# Minibinder against serine acetyltransferase: mutant log

The target is serine acetyltransferase from Bacillota; the sequence used may be a single domain of it.

Target sequence: MRRIKRIFHVVFTPSINSVKLCDLAILLSERGYKFLSLLVKNRLISKYGIHLGANTKIGKNFSLPHPQGIIIGRNAVVGDNCTIYHNVTLGTKHSVMREKIEYPTIGNNVTIYTGAVLIGGITVGDNTIIGANSLVMTNLDSNSVYVGNPLRKIESNHGGYH

Starting binder, 75 residues: MDLEDFFEYFDILFSQMSEENREEVKEKVREAFESGDPNEEEVMGKLKYLLEGEGLLEEFEDHLDIFAAMYRNLR

The predicted pose of the binder on its target:
């Protein structure tokens, strides 16, 4: 039992701890502890390769099954019960010379698979799945499955029953 | 930073420690805060000892500088 607990602990510790550090960095920033928030964000980078931008918002029950190579750009919003796999980018399509730089807003119960790149002030509707290596530059409907580059909608996602 | 905020952030930073051991660290911090003697070395030593006892020290040793920075902000 004790050795099995240690193995389980080691395997799942990064996914649990990375989310806790994201939550702490956001909370510290909201409470005005910007230096402490920066220390936590730097630890996210050094320990996991996770870049968390300024003024990000992340909902409850956030999940990072493989917490590495993830970029959540400034002002990005992630709703409740979302899952983001490794090498996912929430970024912007505007040059730094544009006055309006916007980042994605992700709804609730969204799953974003490995290597997906979401760009710009787009919205992703609730209960939507984004397939691996997809390029998302447009708003996505709720209850849907999107894949590919170029992106295509392949079917409605009916909350896990068929 | 007041004591209530510090304990909230501590619980997040070391959430994988047992509740019992987190409470031991909090009691040590409370004693230092109430006495006006921060004694950071003793508090840090207690935290490290308890982390080691749970097999967590190697995994979370790099969180100790964040704890120390938070602790210094407590006053």
């Amino acid at each position: 039992m004790r050795r099995i607990k240690r193995i389980f602990h080691v395997v799942f510790t990064p996914s649990i701890n990375s989310v806790k550090l994201c939550d702490l960095a956001i909370l510290l920033s909201e409470r005005g502890y910007k230096f402490l928030s920066l220390l936590v964000k730097n630890r996210l980078i050094s320990k996991y390769g996770i870049h968390l931008g300024a003024n990000t918002k992340i909902g409850k029950n956030f999940s990072l099954p493989h917490p590495q190579g993830i970029i959540i750009g400034r002002n990005a919003v992630v709703g409740d019960n979302c899952t983001i796999y490794h090498n996912v980018t929430l970024g912007t399509k505007h040059s730094v010379m544009r006055e309006k730089i916007e980042y994605p807003t992700i709804g609730n119960n969204v799953t974003i698979y490995t290597g997906a790149v979401l760009i710009g002030g787009i919205t992703v509707g609730d209960n939507t799945i984004i397939g691996a290596n997809s390029l998302v530059m447009t708003n996505l409907d709720s209850n849907s499955v999107y894949v590919g580059n170029p992106l295509r909608k392949i079917e409605s996602n009916h909350g896990g029953y068929h | 930073m007041d004591l209530e905020d510090f304990f909230e952030y501590f619980d997040i930073l070391f959430s994988q420690m047992s509740e019992e051991n987190r409470e031991e660290v909090k009691e040590k911090v409370r004693e230092a805060f109430e006495s006006g003697d921060p004694n950071e070395e003793e508090v840090m030593g207690k935290l490290k000892y308890l982390l080691e006892g749970e097999g967590l020290l190697e995994e979370f040793e790099d969180h100790l500088d964040i704890f120390a920075a938070m602790y210094r902000n407590l006053r």

Everything below, the structures as well as the verdicts on binding, was computed by structure prediction; none of it was measured.

1. The first mutant carried I to P at position 66 of the binder. I66 sits in helix 4, the last helix, where it packed against V40 and the carbon chain of R43 on the target. What the swap produced, where the target is concerned, was predicted to be far weaker binding. The model no longer settled on a trustworthy placement for the binder, so there were no new contacts to read. Proline fits poorly inside a helix, and a disturbed helix 4 is the likely reason. The starting design remained the current lead.

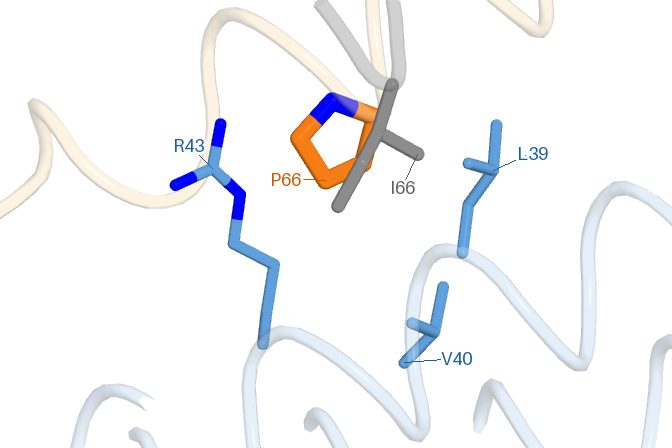
Close-up of I to P at position 66, with the old side chain in gray, the new one in orange and target residues L39, V40 and R43 in blue. Dashes in these pictures mark polar contacts in a single prediction; the text goes by what most predictions agree on, which may be fewer bonds.

2. The next swap was Y to A at position 9, in helix 1. Y9 lay against L24, L27, L28 and Y33 of the target and hydrogen-bonded to R31. Predicted binding verdict, Y to A in the binder: improved. A9 only grazed the three leucines, and the bond to R31 was gone. Around it, M1 picked up L36, D5 reached Y33 and E8 reached L27, while helix 4 gave up a few contacts, among them the backbone hydrogen bond from E59 to K47. Perhaps the smaller side chain let its neighbors settle closer, though the contact changes alone don't settle it. This mutant became the current lead.

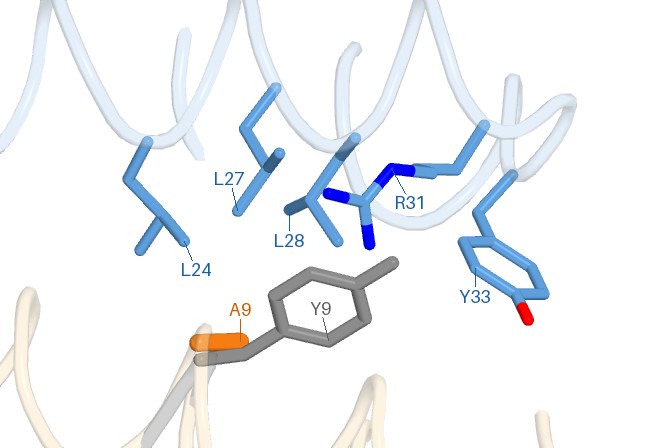
Close-up of Y to A at position 9, with target residues L24, L27, L28, R31 and Y33.

3. L to N at position 13 came next. L13 is also in helix 1, and in the current lead it packed on the target's L24. Next to that lead, the N13 mutant was predicted to bind the target far worse. No dependable placement came out of the model, so its contacts can't be described. The likely reason is polarity: asparagine is a poor partner for a leucine. The lead stayed as it was.

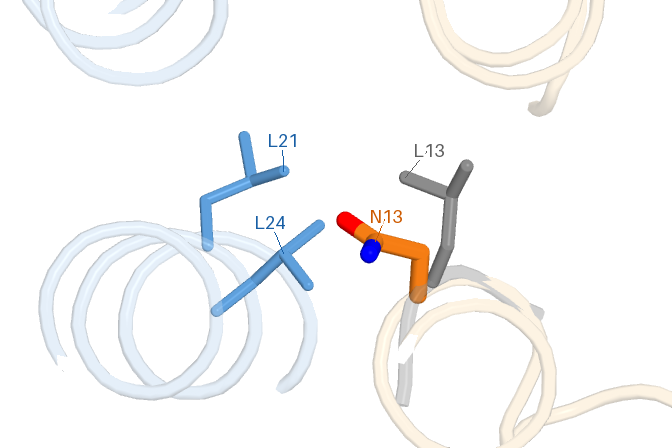
Close-up of L to N at position 13, the mutant laid onto the earlier design's pose, with target residues L21 and L24.

4. The same position was then given a gentler change, L to I at position 13, starting again from L13 on L24. It was through this swap that the binder was modified, and its predicted affinity for the target fell, though not as far as with asparagine. I13 touched both L21 and L24, and I12 gained L27, but S15 lost K20 and F60 lost N17. Isoleucine is as greasy as leucine but branches nearer the backbone, so shape may matter here as well as polarity. The lead was unchanged.

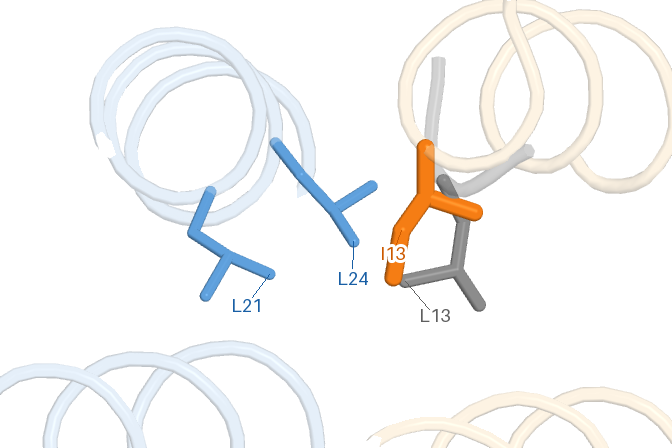
Close-up of L to I at position 13, with target residues L21 and L24.

5. One residue earlier in helix 1, the swap was I to F at position 12. I12 packed on L24 and on the carbon chain of K20. With phenylalanine there, the binder appeared, in the prediction, to bind the target far less tightly. Again the model gave no reliable pose, and so no contacts to compare. A bulky ring may simply not fit where isoleucine did. The lead was kept.

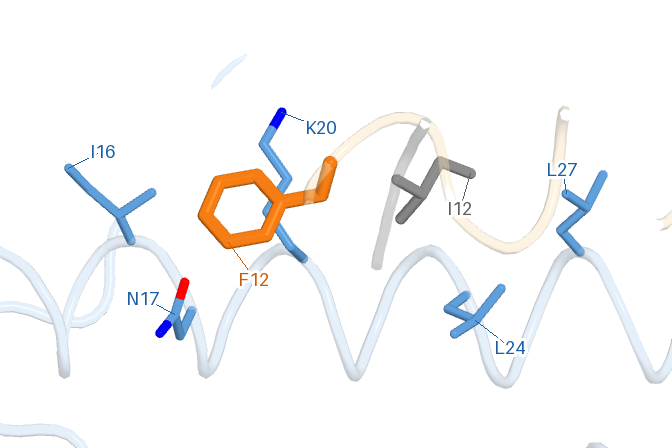
Close-up of I to F at position 12, the mutant laid onto the earlier design's pose, with target residues I16, N17, K20, L24 and L27.

6. This mutant had two swaps, E to Y at position 8 and L to P at position 56. E8, in helix 1, packed on L27 and formed a salt bridge with R31; L56, in helix 4, packed on H9. What the pair produced, where the target is concerned, was predicted to be far weaker binding. Y8 still lay on L27 and R31 but had no charge to offer the arginine, and P56 kept no lasting contact. M1, I12 and S15 each lost a contact too. A lost salt bridge and a proline in a helix are both plausible causes, and the pair can't separate them. The lead stood.

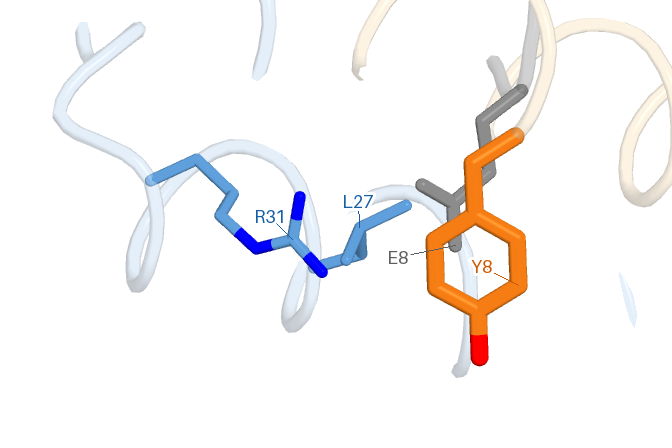
Close-up of E to Y at position 8, with target residues L27 and R31.

7. H to F at position 63 followed. H63, in helix 4, only brushed N17, L21, R43 and K47 in the current lead. Predicted binding verdict, H to F in the binder: improved. F63 packed firmly on N17, K20 and L21. The backbone of L13 and the side chain of Q16 each gained a hydrogen bond to K20, while M1 lost L36, S15 lost K20 and Q16 lost N17. The larger, greasier ring probably filled space that histidine had left loosely occupied. This mutant was carried forward as the current lead.

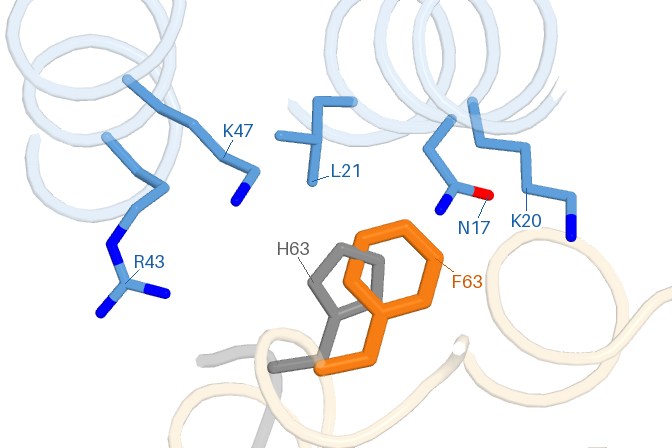
Close-up of H to F at position 63, with target residues N17, K20, L21, R43 and K47.

8. K to R at position 46 changed a residue in helix 3 that had no lasting contact with the target. Next to the current lead, the R46 mutant was predicted to bind about equally well. Arginine made no lasting contact either. The swap kept the positive charge and lay away from the interface, which fits the flat result. The lead was not replaced.

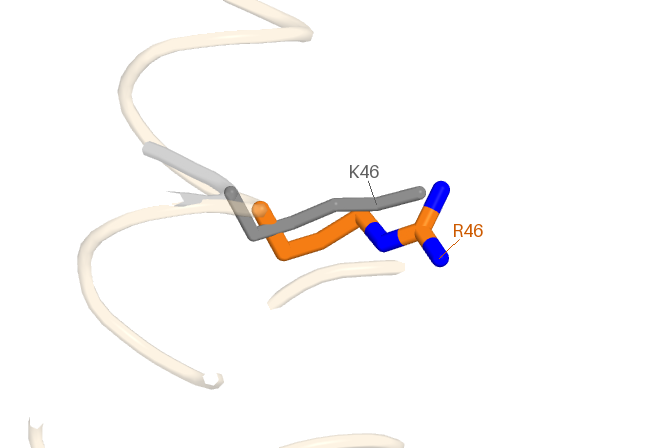
Close-up of K to R at position 46, where no target residue is close enough to be drawn.

9. G to A at position 53 was also in helix 3, where G53 did no more than graze R2 of the target. It was through this swap that the binder was modified, and its predicted affinity held roughly steady. A53 lost even that slight touch. Adding one methyl group at the edge of the interface seems to have cost and gained little. The lead stayed in place.

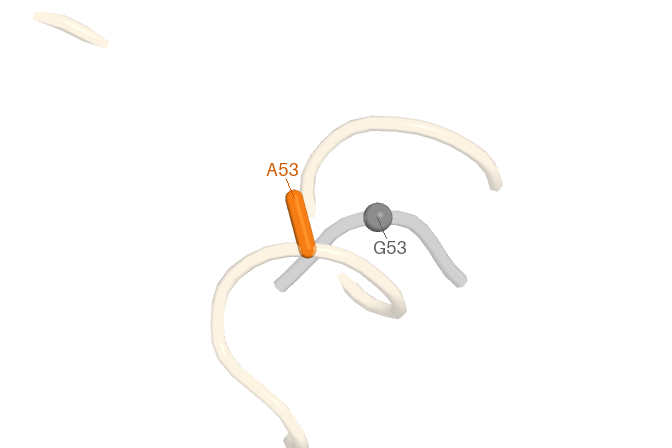
Close-up of G to A at position 53, where no target residue is close enough to be drawn.

10. Two swaps came together here, M to S at position 1 and M to Y at position 70. M1, in the opening loop, packed on Y33; M70, in helix 4, packed on L36. With both, the binder appeared, in the prediction, to bind the target far less tightly. S1 lost its hold on Y33, while Y70 covered L28 as well as L36. Serine is too small and polar to replace methionine's greasy contact, but how much of the drop belongs to either swap is unknown. The lead held.

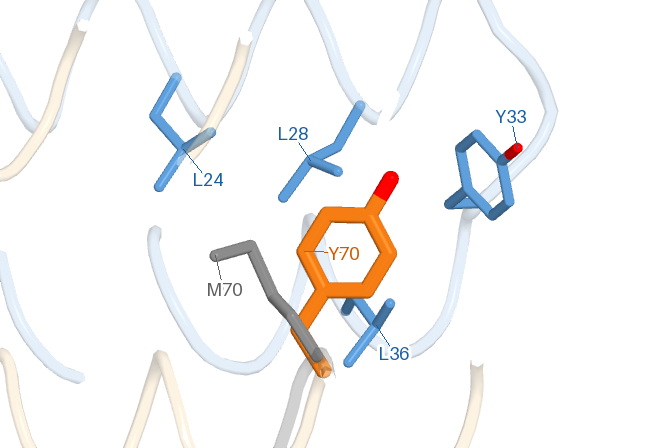
Close-up of M to Y at position 70, with target residues L24, L28, Y33 and L36.

11. D to E at position 2 lengthened an acidic side chain in the opening loop. D2 met the target through its backbone, which hydrogen-bonded to Y33. What the swap produced, where the target is concerned, was predicted to be nearly unaltered binding. E2 kept the same backbone bond, and E59 gained a contact with H9. Since the bond doesn't use the side chain, and the charge was kept, a small effect is reasonable. The lead remained.

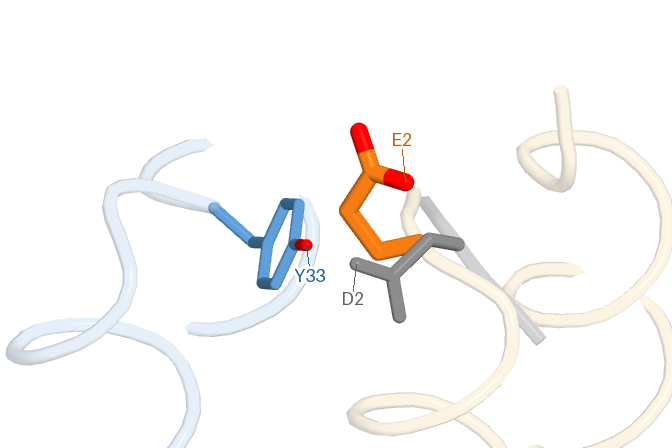
Close-up of D to E at position 2, with target residue Y33.

12. D to L at position 5 was paired with F to W at position 63. D5, in helix 1, packed on R31 and Y33, with a salt bridge to the first and a hydrogen bond to the second; F63 packed on N17, K20 and L21. Predicted binding verdict, the two swaps in the binder: much worsened. L5 touched L27, R31 and Y33 but lost both polar bonds, while W63 kept all three of its predecessor's neighbors. Losing the charge opposite R31 is a likely part of the cause, though tryptophan's extra bulk can't be cleared. The lead was retained.

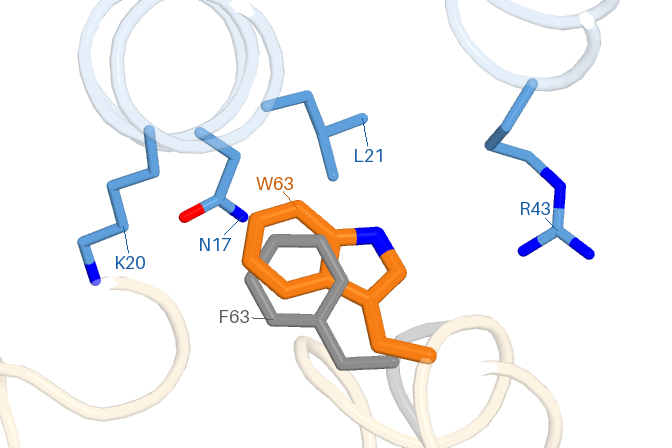
Close-up of F to W at position 63, with target residues N17, K20, L21 and R43.

13. M to G at position 1 removed the side chain that packed on Y33. Next to the current lead, the G1 mutant was predicted to bind the target worse. G1 had no lasting contact with the target, and no other contact changed. The loss of methionine's greasy cover over Y33 is the natural explanation. The lead continued.

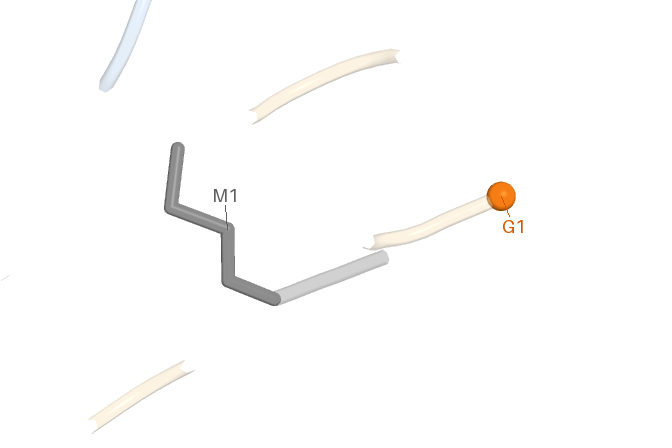
Close-up of M to G at position 1, the old binder laid onto the new pose, where no target residue is close enough to be drawn.

14. I to F at position 12 was tried again, now with A9 and F63 in the binder. I12 packed on K20, L24 and L27 in this lead. It was through this swap that the binder was modified, and its predicted affinity fell far. This time there was a pose to read: F12 kept K20 but lost both leucines, and L13 lost L24 along with its backbone bond to K20. As before, the ring's size is the likely problem. The lead was unaltered.

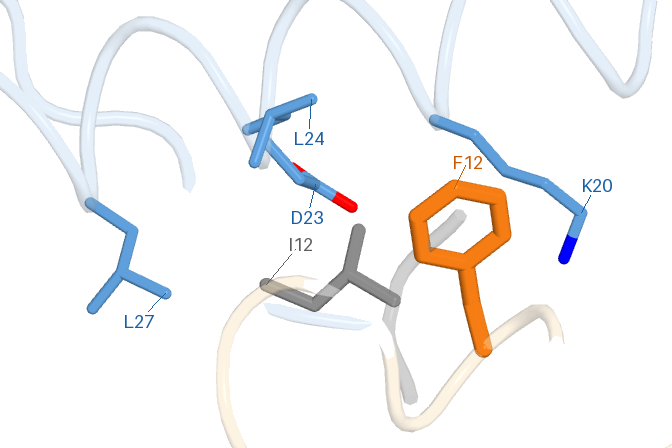
Close-up of I to F at position 12, with target residues K20, D23, L24 and L27.

15. This mutant combined D to T at position 2 with F to Q at position 60. The backbone of D2 hydrogen-bonded to Y33, and F60, in helix 4, barely reached K20. With both swaps, the binder appeared, in the prediction, to bind the target more tightly. T2 kept the backbone bond and Q60 still only skimmed K20. Elsewhere I12 gained D23, and E59 gained a hydrogen bond to H9 and a backbone one to N17. The edited residues' own contacts don't explain the gain, and neither swap can claim it. The pair was carried forward as the current lead.

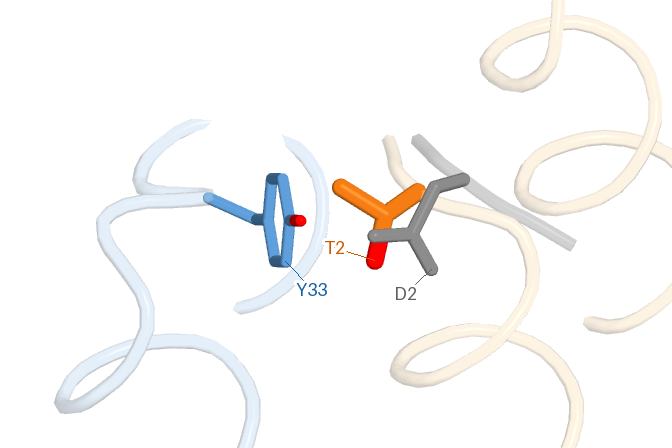
Close-up of D to T at position 2, with target residue Y33.

16. The last mutant joined D to W at position 62 with M to Y at position 70, both in helix 4. D62 formed a salt bridge with K47 and a backbone hydrogen bond to R43; M70 packed on L36. What the pair produced, where the target is concerned, was predicted to be far weaker binding. W62 spread over N17, L21, R43, K47 and Y48, and Y70 over L24, L28 and L36, with a hydrogen bond to the backbone of L36. D5 and I12 lost contacts. More contact didn't help; the lost charge opposite K47 may have hurt, but the swaps weren't separated. The lead from the previous trial stood.

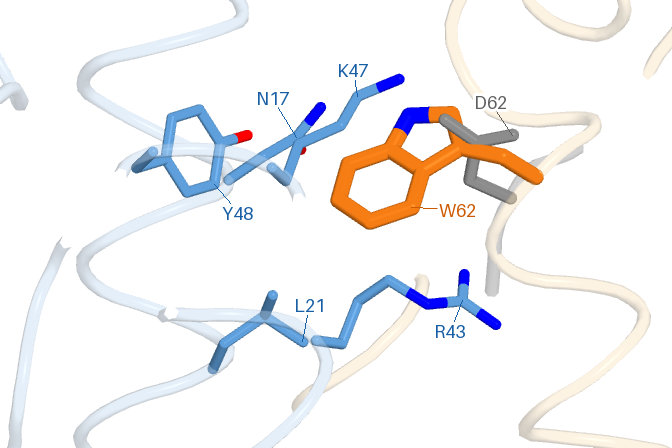
Close-up of D to W at position 62, with target residues N17, L21, R43, K47 and Y48.

The overall best was therefore the mutant from trial 15, with T2, A9, Q60 and F63, predicted to bind far better than the starting design.

Final binder: MTLEDFFEAFDILFSQMSEENREEVKEKVREAFESGDPNEEEVMGKLKYLLEGEGLLEEQEDFLDIFAAMYRNLR

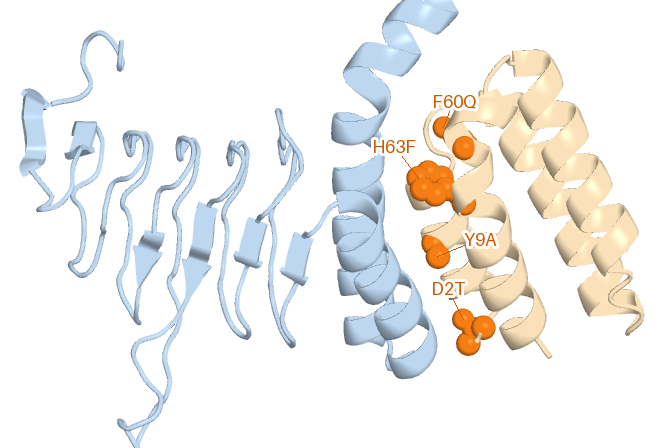
The whole final complex, target in pale blue and binder in pale orange, with the side chains that differ from the start as orange spheres.

**What this target wants from a binder**

The predictions favor a greasy core flanked by acids. In helix 1, keep isoleucine at position 12 and leucine at 13, facing L24 and its neighbors: phenylalanine failed twice at 12, and at 13 even isoleucine lost ground. Alanine is favored over tyrosine at 9. In helix 4, phenylalanine at 63 suits N17, K20 and L21 better than histidine; tryptophan was tried only alongside another swap. Methionine at position 1 is worth keeping over Y33.

The target side is rich in positive charge, so acids at 5 and 8 facing R31, at 62 facing K47 and at 65 facing R43 look sensible. Replacing 5, 8 or 62 went with large predicted losses, but always in pairs, and 65 was never tested. Tyrosine at 70 also appeared only in losing pairs, so it is suspect, not condemned. Avoid proline at 66, and probably at 56. Positions 46 and 53 tolerated mild swaps, and position 2 tolerated glutamate, its contact being made by the backbone.